Our target is a DUF4160 domain-containing protein: MPAISMFYGIVIYLYFYDDERHKIPHIHAKYQGEDASVSIANGEILAGDIPLSKLRLVQAWIEIHRDALMADWALAVNGQPPFAIEPLR

Our starting nanobody, numbered sequentially along its chain, is: QVQLVESGGGLVQPGGSLRLSCAASGFTLSEAVATWVRQAPGKGPEWIADIYGGDADYRDDSTKGRFTISRDNAKNTLYLQMTSLKPEDTALYYCTALAYIDPGGYPVAEYRGPGTQVTVSS

Modelled complex:
Amino acid sequence: MPAISMFYGIVIYLYFYDDERHKIPHIHAKYQGEDASVSIANGEILAGDIPLSKLRLVQAWIEIHRDALMADWALAVNGQPPFAIEPLR
Amino acid sequence: QVQLVESGGGLVQPGGSLRLSCAASGFTLSEAVATWVRQAPGKGPEWIADIYGGDADYRDDSTKGRFTISRDNAKNTLYLQMTSLKPEDTALYYCTALAYIDPGGYPVAEYRGPGTQVTVSS
């Protein structure tokens, strides 16, 4: 699964062809062995869990980069490599 | 200066094994997301596996159970152990790294090596 960003110990992944499990556009956030699938549209957890403080950072990052994330989602569901996105500052 | 240099490719018969290496310099590989990617002629890049800290993840289809990613922190080197090789595994194999440029954790850069060719043929 390609990593597209990392910040504050969190790695953001976007899986190829991942629309089969969750049809809603989403990313995966991994932190210290924990994994959460997070909606790009509204930042809500679709599956899994990470600490609330880290989830809030992911949600802020999604708000900043939502358009780029939707472009990457379209690439990934078609098997094309997504591009890296600037980390949260 | 950052470098990633792959080695260990070559010509191998079907059913054979190879271990690929990716030596990193100019940054600490254990602090990066380190990834193996392959690309066959006329095809797009195909992600194989990555490792970050102690966590390894694998694609769940074409290489399932045959490839193992690992990292030697002392040598700053990433490995891909490949077994039960098939002609469809023929590709250029390269490593990438997503890493912080400075100790403050920003910005992040993506680095790529030139790759090592693996050819599986009778």

Every structure and binding outcome here is computed rather than measured.

We begin with the starting design as our reference and change Tyr52 to Met. In the binder's CDR2, this tyrosine rests against the target's Met6 and Val11. The predicted call is that binding falls sharply. The variant has no reliable pose, so we cannot read its contacts, but a flexible chain may be a poor substitute for a broad ring.

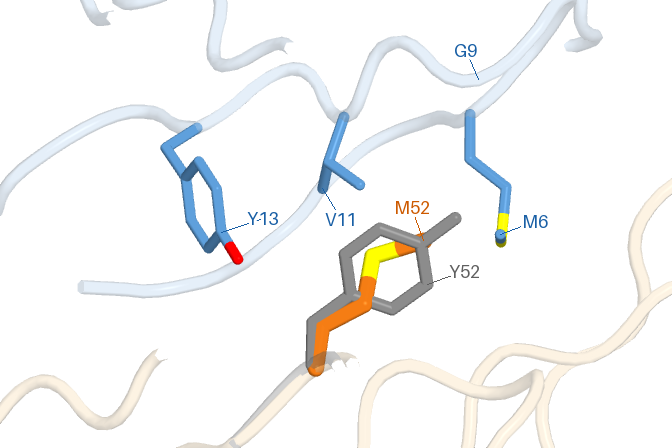
Tyr52 (gray) to Met (orange), laid onto the earlier pose, with target Met6, Gly9, Val11 and Tyr13 in blue. Each close-up shows one of several predicted models, with close polar atoms joined by dashes; the discussion ignores those that don't recur across predictions.

Next is Tyr100 to Ala in CDR3, where the tyrosine lies against target Met6 and hydrogen-bonds to the backbone of target Phe7. On this target, it is a predicted impairment. No dependable pose emerges. Alanine's methyl group presumably cannot cover the surface that the ring does.

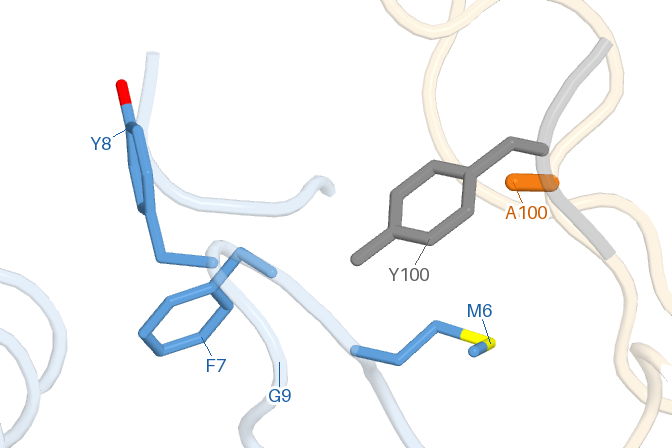
Tyr100 to Ala, with target Met6, Phe7, Tyr8 and Gly9.

Now take Tyr52 to Ile, returning to the ring that meets target Met6 and Val11. Introduced into the binder, isoleucine gives a severely compromised predicted affinity, and the pose is again uncertain. Both methionine and isoleucine are hydrophobic, so greasiness alone seems insufficient here.

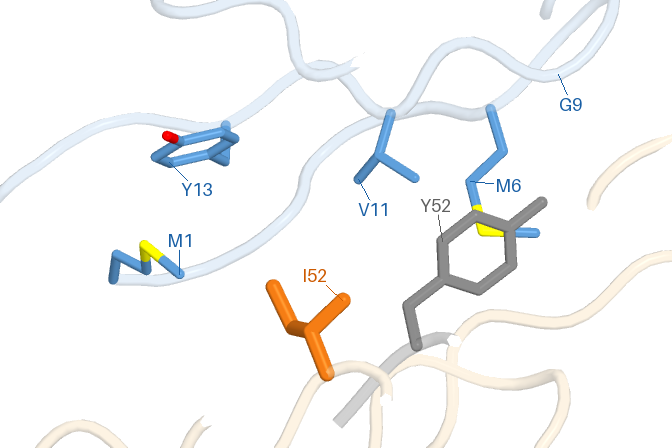
Tyr52 to Ile, with target Met1, Met6, Gly9, Val11 and Tyr13.

This round looks at Glu110 to Gln in CDR3, where the glutamate only grazes target Ala84. The prediction is enhanced binding, and this variant becomes the reference. Glutamine settles against Ala84 and hydrogen-bonds to the backbone of target Ala3. Its side-chain amide can donate hydrogen bonds, which a carboxylate cannot, and that probably suits exposed backbone. Elsewhere, binder Asp50 gains a hydrogen bond to target Tyr13, while binder Pro45 and Trp47 give up contacts.

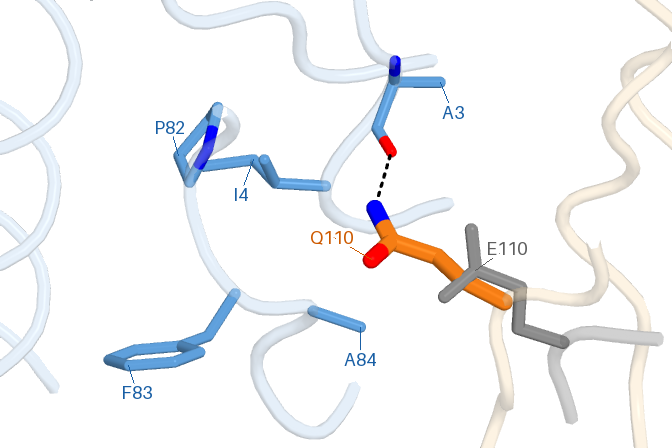
Glu110 to Gln, with target Ala3, Ile4, Pro82, Phe83 and Ala84.

Over in CDR1, we have Val33 to Ile. The valine sits against target Ala3 and Val11. The modelled result is a probable impairment. Isoleucine keeps those partners and reaches target Met6, but binder Leu98 loses Met6 and binder Gln110 stops packing against target Ala84. The extra bulk may gain its contact at other residues' expense.

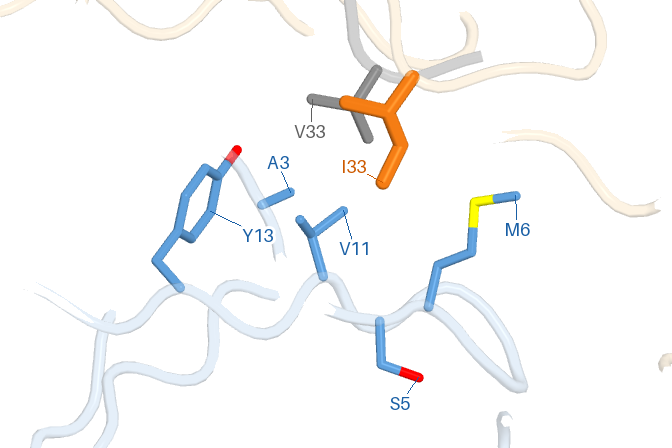
Val33 to Ile, with target Ala3, Ser5, Met6, Val11 and Tyr13.

Ala99 to Met alters a CDR3 residue that only brushes target Met6. With this replacement, the binder's expected affinity drops. Methionine gets no better hold on Met6, and packing changes elsewhere, with binder Gln110 easing off target Ala84. Perhaps the longer chain disturbs the loop.

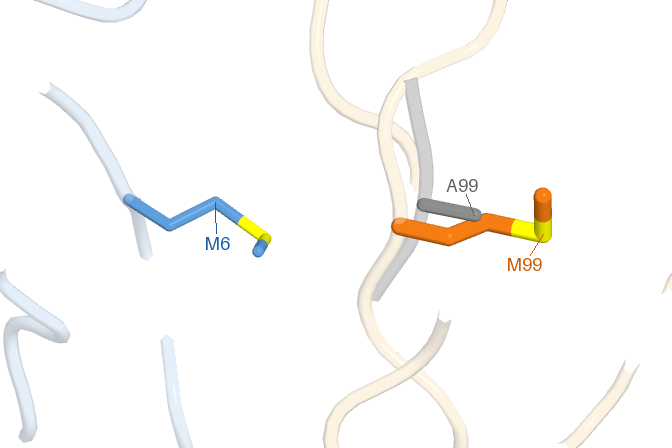
Ala99 to Met, with target Met6.

Further along CDR3, consider Tyr106 to Asp. In the reference, the tyrosine leans on target Arg89. The predicted call is reduced binding. That packing disappears, and the aspartate lies near target Glu86. Losing the ring and bringing negative charges together probably both contribute.

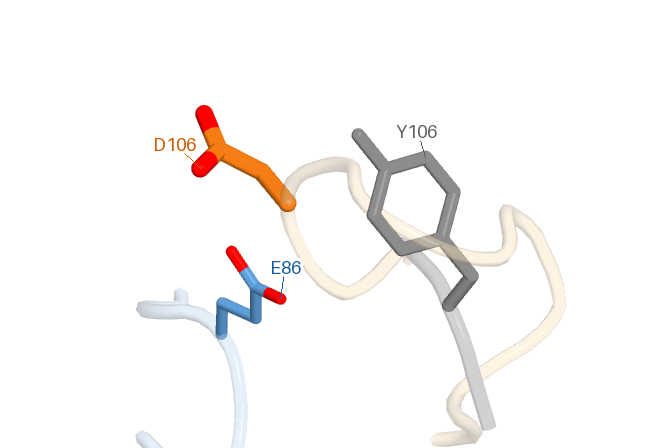
Tyr106 to Asp, with the old binder laid onto the new pose and target Glu86 drawn.

With Ala99 to Val, we revisit the alanine at the fringe of target Met6. Against the target, this is a computed impairment. Valine, too, scarcely reaches Met6, and the contacts offer no clear explanation. Since both a long chain and a branched one fare worse, the position may prefer to stay small.

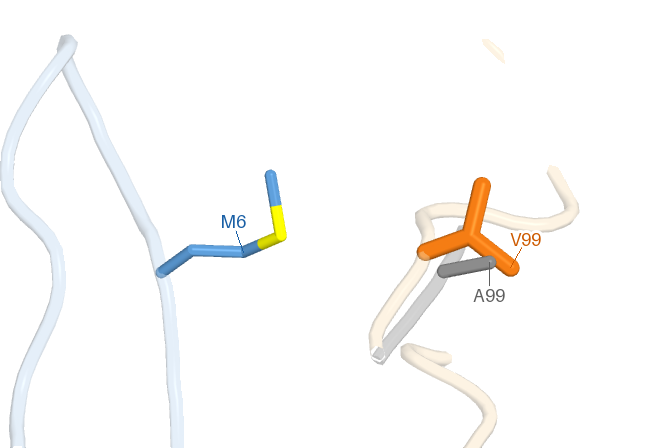
Ala99 to Val, with target Met6.

Back in CDR2 comes Asp55 to Ile. The aspartate makes only glancing contact with target Lys30, Gln32 and Gly33. Once isoleucine is introduced, predicted affinity is roughly conserved, and the reference stays. Isoleucine packs against Gln32, while binder Tyr100 loses a hydrogen bond to the backbone of target Met6. Gains and losses may simply cancel.

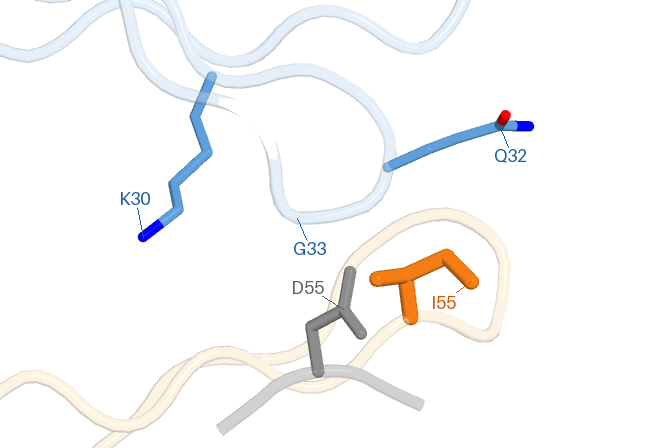
Asp55 to Ile, with target Lys30, Gln32 and Gly33.

We turn to Glu31 to Val in CDR1, where the glutamate hardly meets target Met6. The prediction is weaker binding. Valine is just as peripheral. Binder Asp57 stops packing against target Lys30, but nothing at the replaced position explains the result.

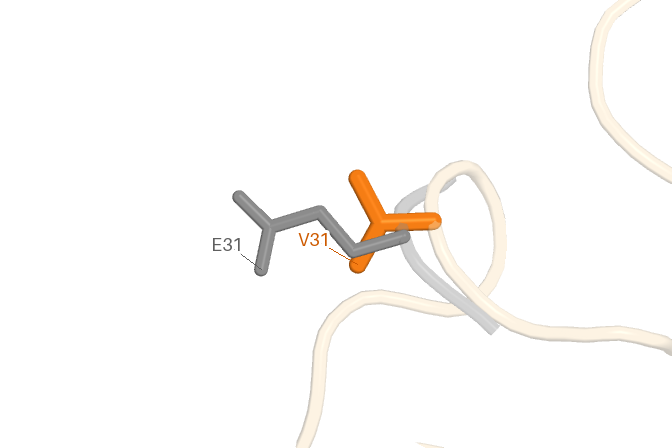
Glu31 to Val, with no target residue close enough to draw.

Now for Asp55 to Tyr, again replacing the aspartate that skims target Lys30, Gln32 and Gly33. On the target, this is a predicted improvement, and Tyr55 joins Gln110 in the reference. Tyrosine lies across Gln32 and Gly33 and hydrogen-bonds to the Gly33 backbone. Binder Arg59 also gains a hydrogen bond to the backbone of target Met1. Since isoleucine makes little difference here, the benefit probably involves the ring's reach or polarity, beyond simply removing a charge.

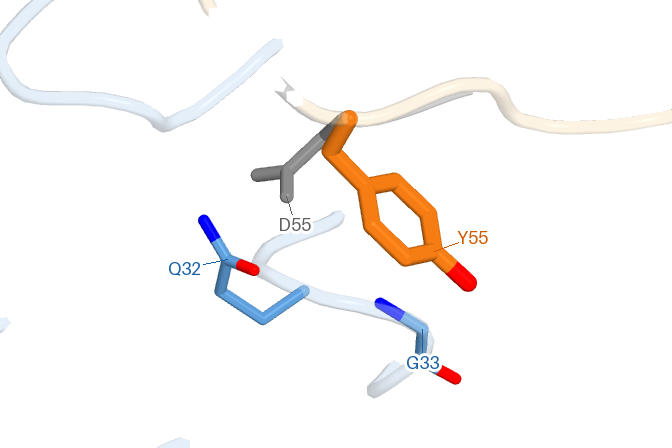
Asp55 to Tyr, with the old binder laid onto the new pose and target Gln32 and Gly33 drawn.

Asp50 to Val changes the CDR2 residue that hydrogen-bonds to target Tyr13. Placed in the binder, valine leaves the computed affinity far lower. The nanobody adopts a different pose, with Val50 against target Ala71. Valine's side chain cannot hydrogen-bond, which suggests that the aspartate's polar contact helps set the binder's orientation.

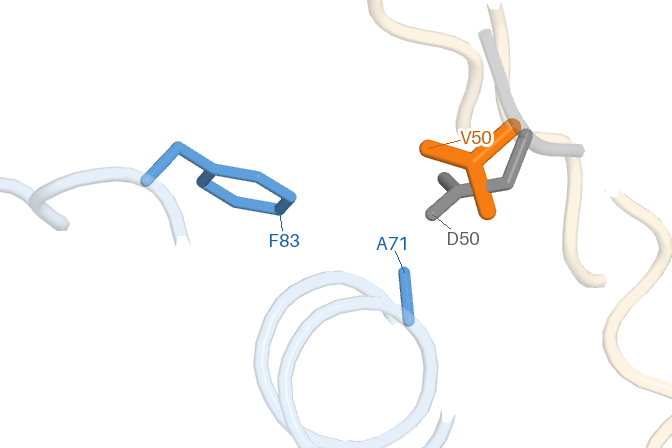
Asp50 to Val, with the old binder laid onto the new pose and target Ala71 and Phe83 drawn.

This round examines Tyr55 to Thr, replacing the residue that covers target Gln32 and Gly33 and bonds to the latter's backbone. The predicted call is that binding declines. Threonine keeps no stable contact with the target. It has a hydroxyl, as tyrosine does, but is probably too short to span the gap.

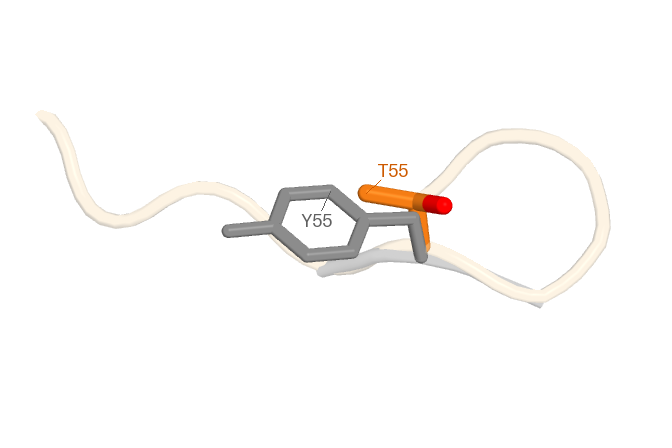
Tyr55 to Thr, with the old binder laid onto the new pose and no target residue close enough to draw.

Then we have Leu98 to Ile in CDR3. The leucine lies along target Ala3, Ile4, Ser5 and Met6. The modelled verdict is a large impairment. Isoleucine keeps the others but loses Met6, and binder Trp47 and Arg59 let go of target Met1. These side chains are isomers, so shape is the likely cause: branching nearer the backbone seems to spoil a close fit.

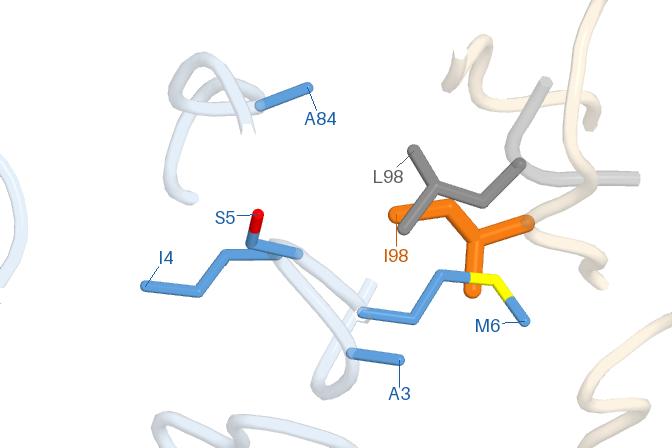
Leu98 to Ile, with target Ala3, Ile4, Ser5, Met6 and Ala84.

Also in CDR3 is Pro107 to His, where the proline just skirts target Glu86. Introduced into the binder, histidine improves the predicted affinity, and we carry it into the reference. It both packs against Glu86 and hydrogen-bonds to it, as suits a donor beside a carboxylate. The pose also shifts: binder Thr35 meets target Pro2, while binder Val33 and Tyr52 leave target Met6. The gain may reflect the new bond, the repositioning, or both.

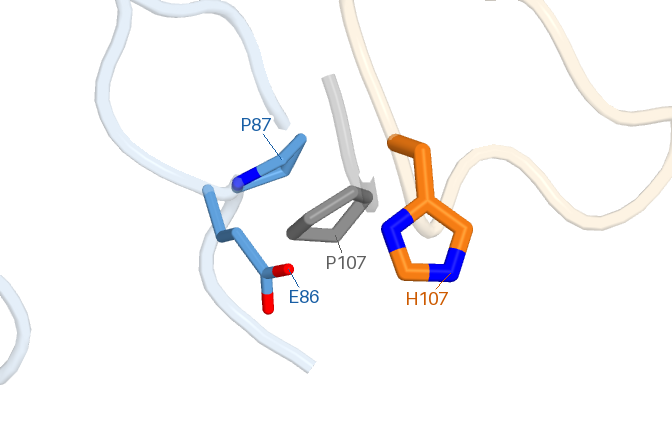
Pro107 to His, with target Glu86 and Pro87.

Let us look at Gln110 to Ile. In the current reference, glutamine nestles against target Met1, Phe83 and Ala84 and hydrogen-bonds to the target backbone at Ala3, Pro82 and Ala84. The prediction is reduced binding. Isoleucine retains only the packing against Ala84. Like glutamate, it has no side-chain donor, which may be why glutamine outranks both.

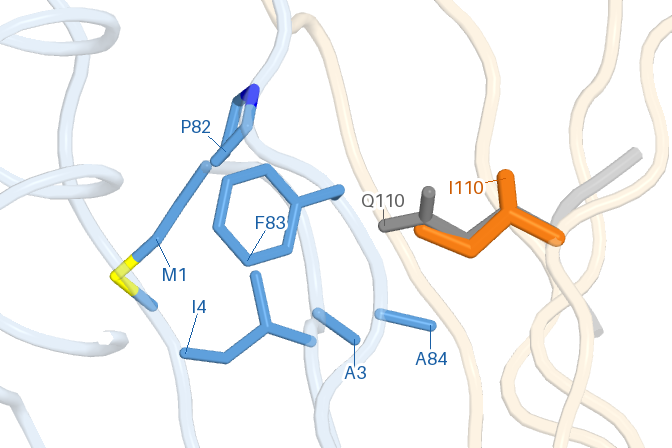
Gln110 to Ile, with target Met1, Ala3, Ile4, Pro82, Phe83 and Ala84.

The best design in the series therefore combines Glu110 to Gln, Asp55 to Tyr and Pro107 to His. It is predicted to bind far better than the start, with a confidently modelled interface.

Here is its sequence: QVQLVESGGGLVQPGGSLRLSCAASGFTLSEAVATWVRQAPGKGPEWIADIYGGYADYRDDSTKGRFTISRDNAKNTLYLQMTSLKPEDTALYYCTALAYIDPGGYHVAQYRGPGTQVTVSS

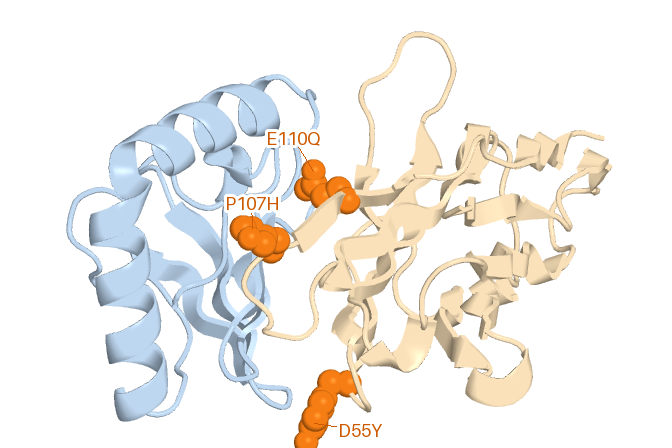
The whole final complex, with the target pale blue, the binder pale orange, and binder Tyr55, His107 and Gln110 as orange spheres.

So what does this target want from a binder? Across its surface from Ala3 to Met6 and at Val11, the predictions favor closely fitted side chains: leucine at binder position 98, tyrosines at 52 and 100, and valine at 33.

Around that patch, they favor matched polar partners. Binder Gln110 offers a neutral amide to the target backbone, and binder His107 bonds to target Glu86. In the final model, binder Asp50 hydrogen-bonds to target Tyr15 and forms a salt bridge with target Lys30. Tyrosine is also preferred at binder position 55, against target Gln32 and Gly33, and at 106, against target Arg89.

The predictions argue against trading those rings for smaller or aliphatic side chains, putting an acid beside target Glu86, making binder positions 31, 50 or 110 hydrophobic, and enlarging 33 or 99. At binder position 98, they favor keeping even the branch point where it is.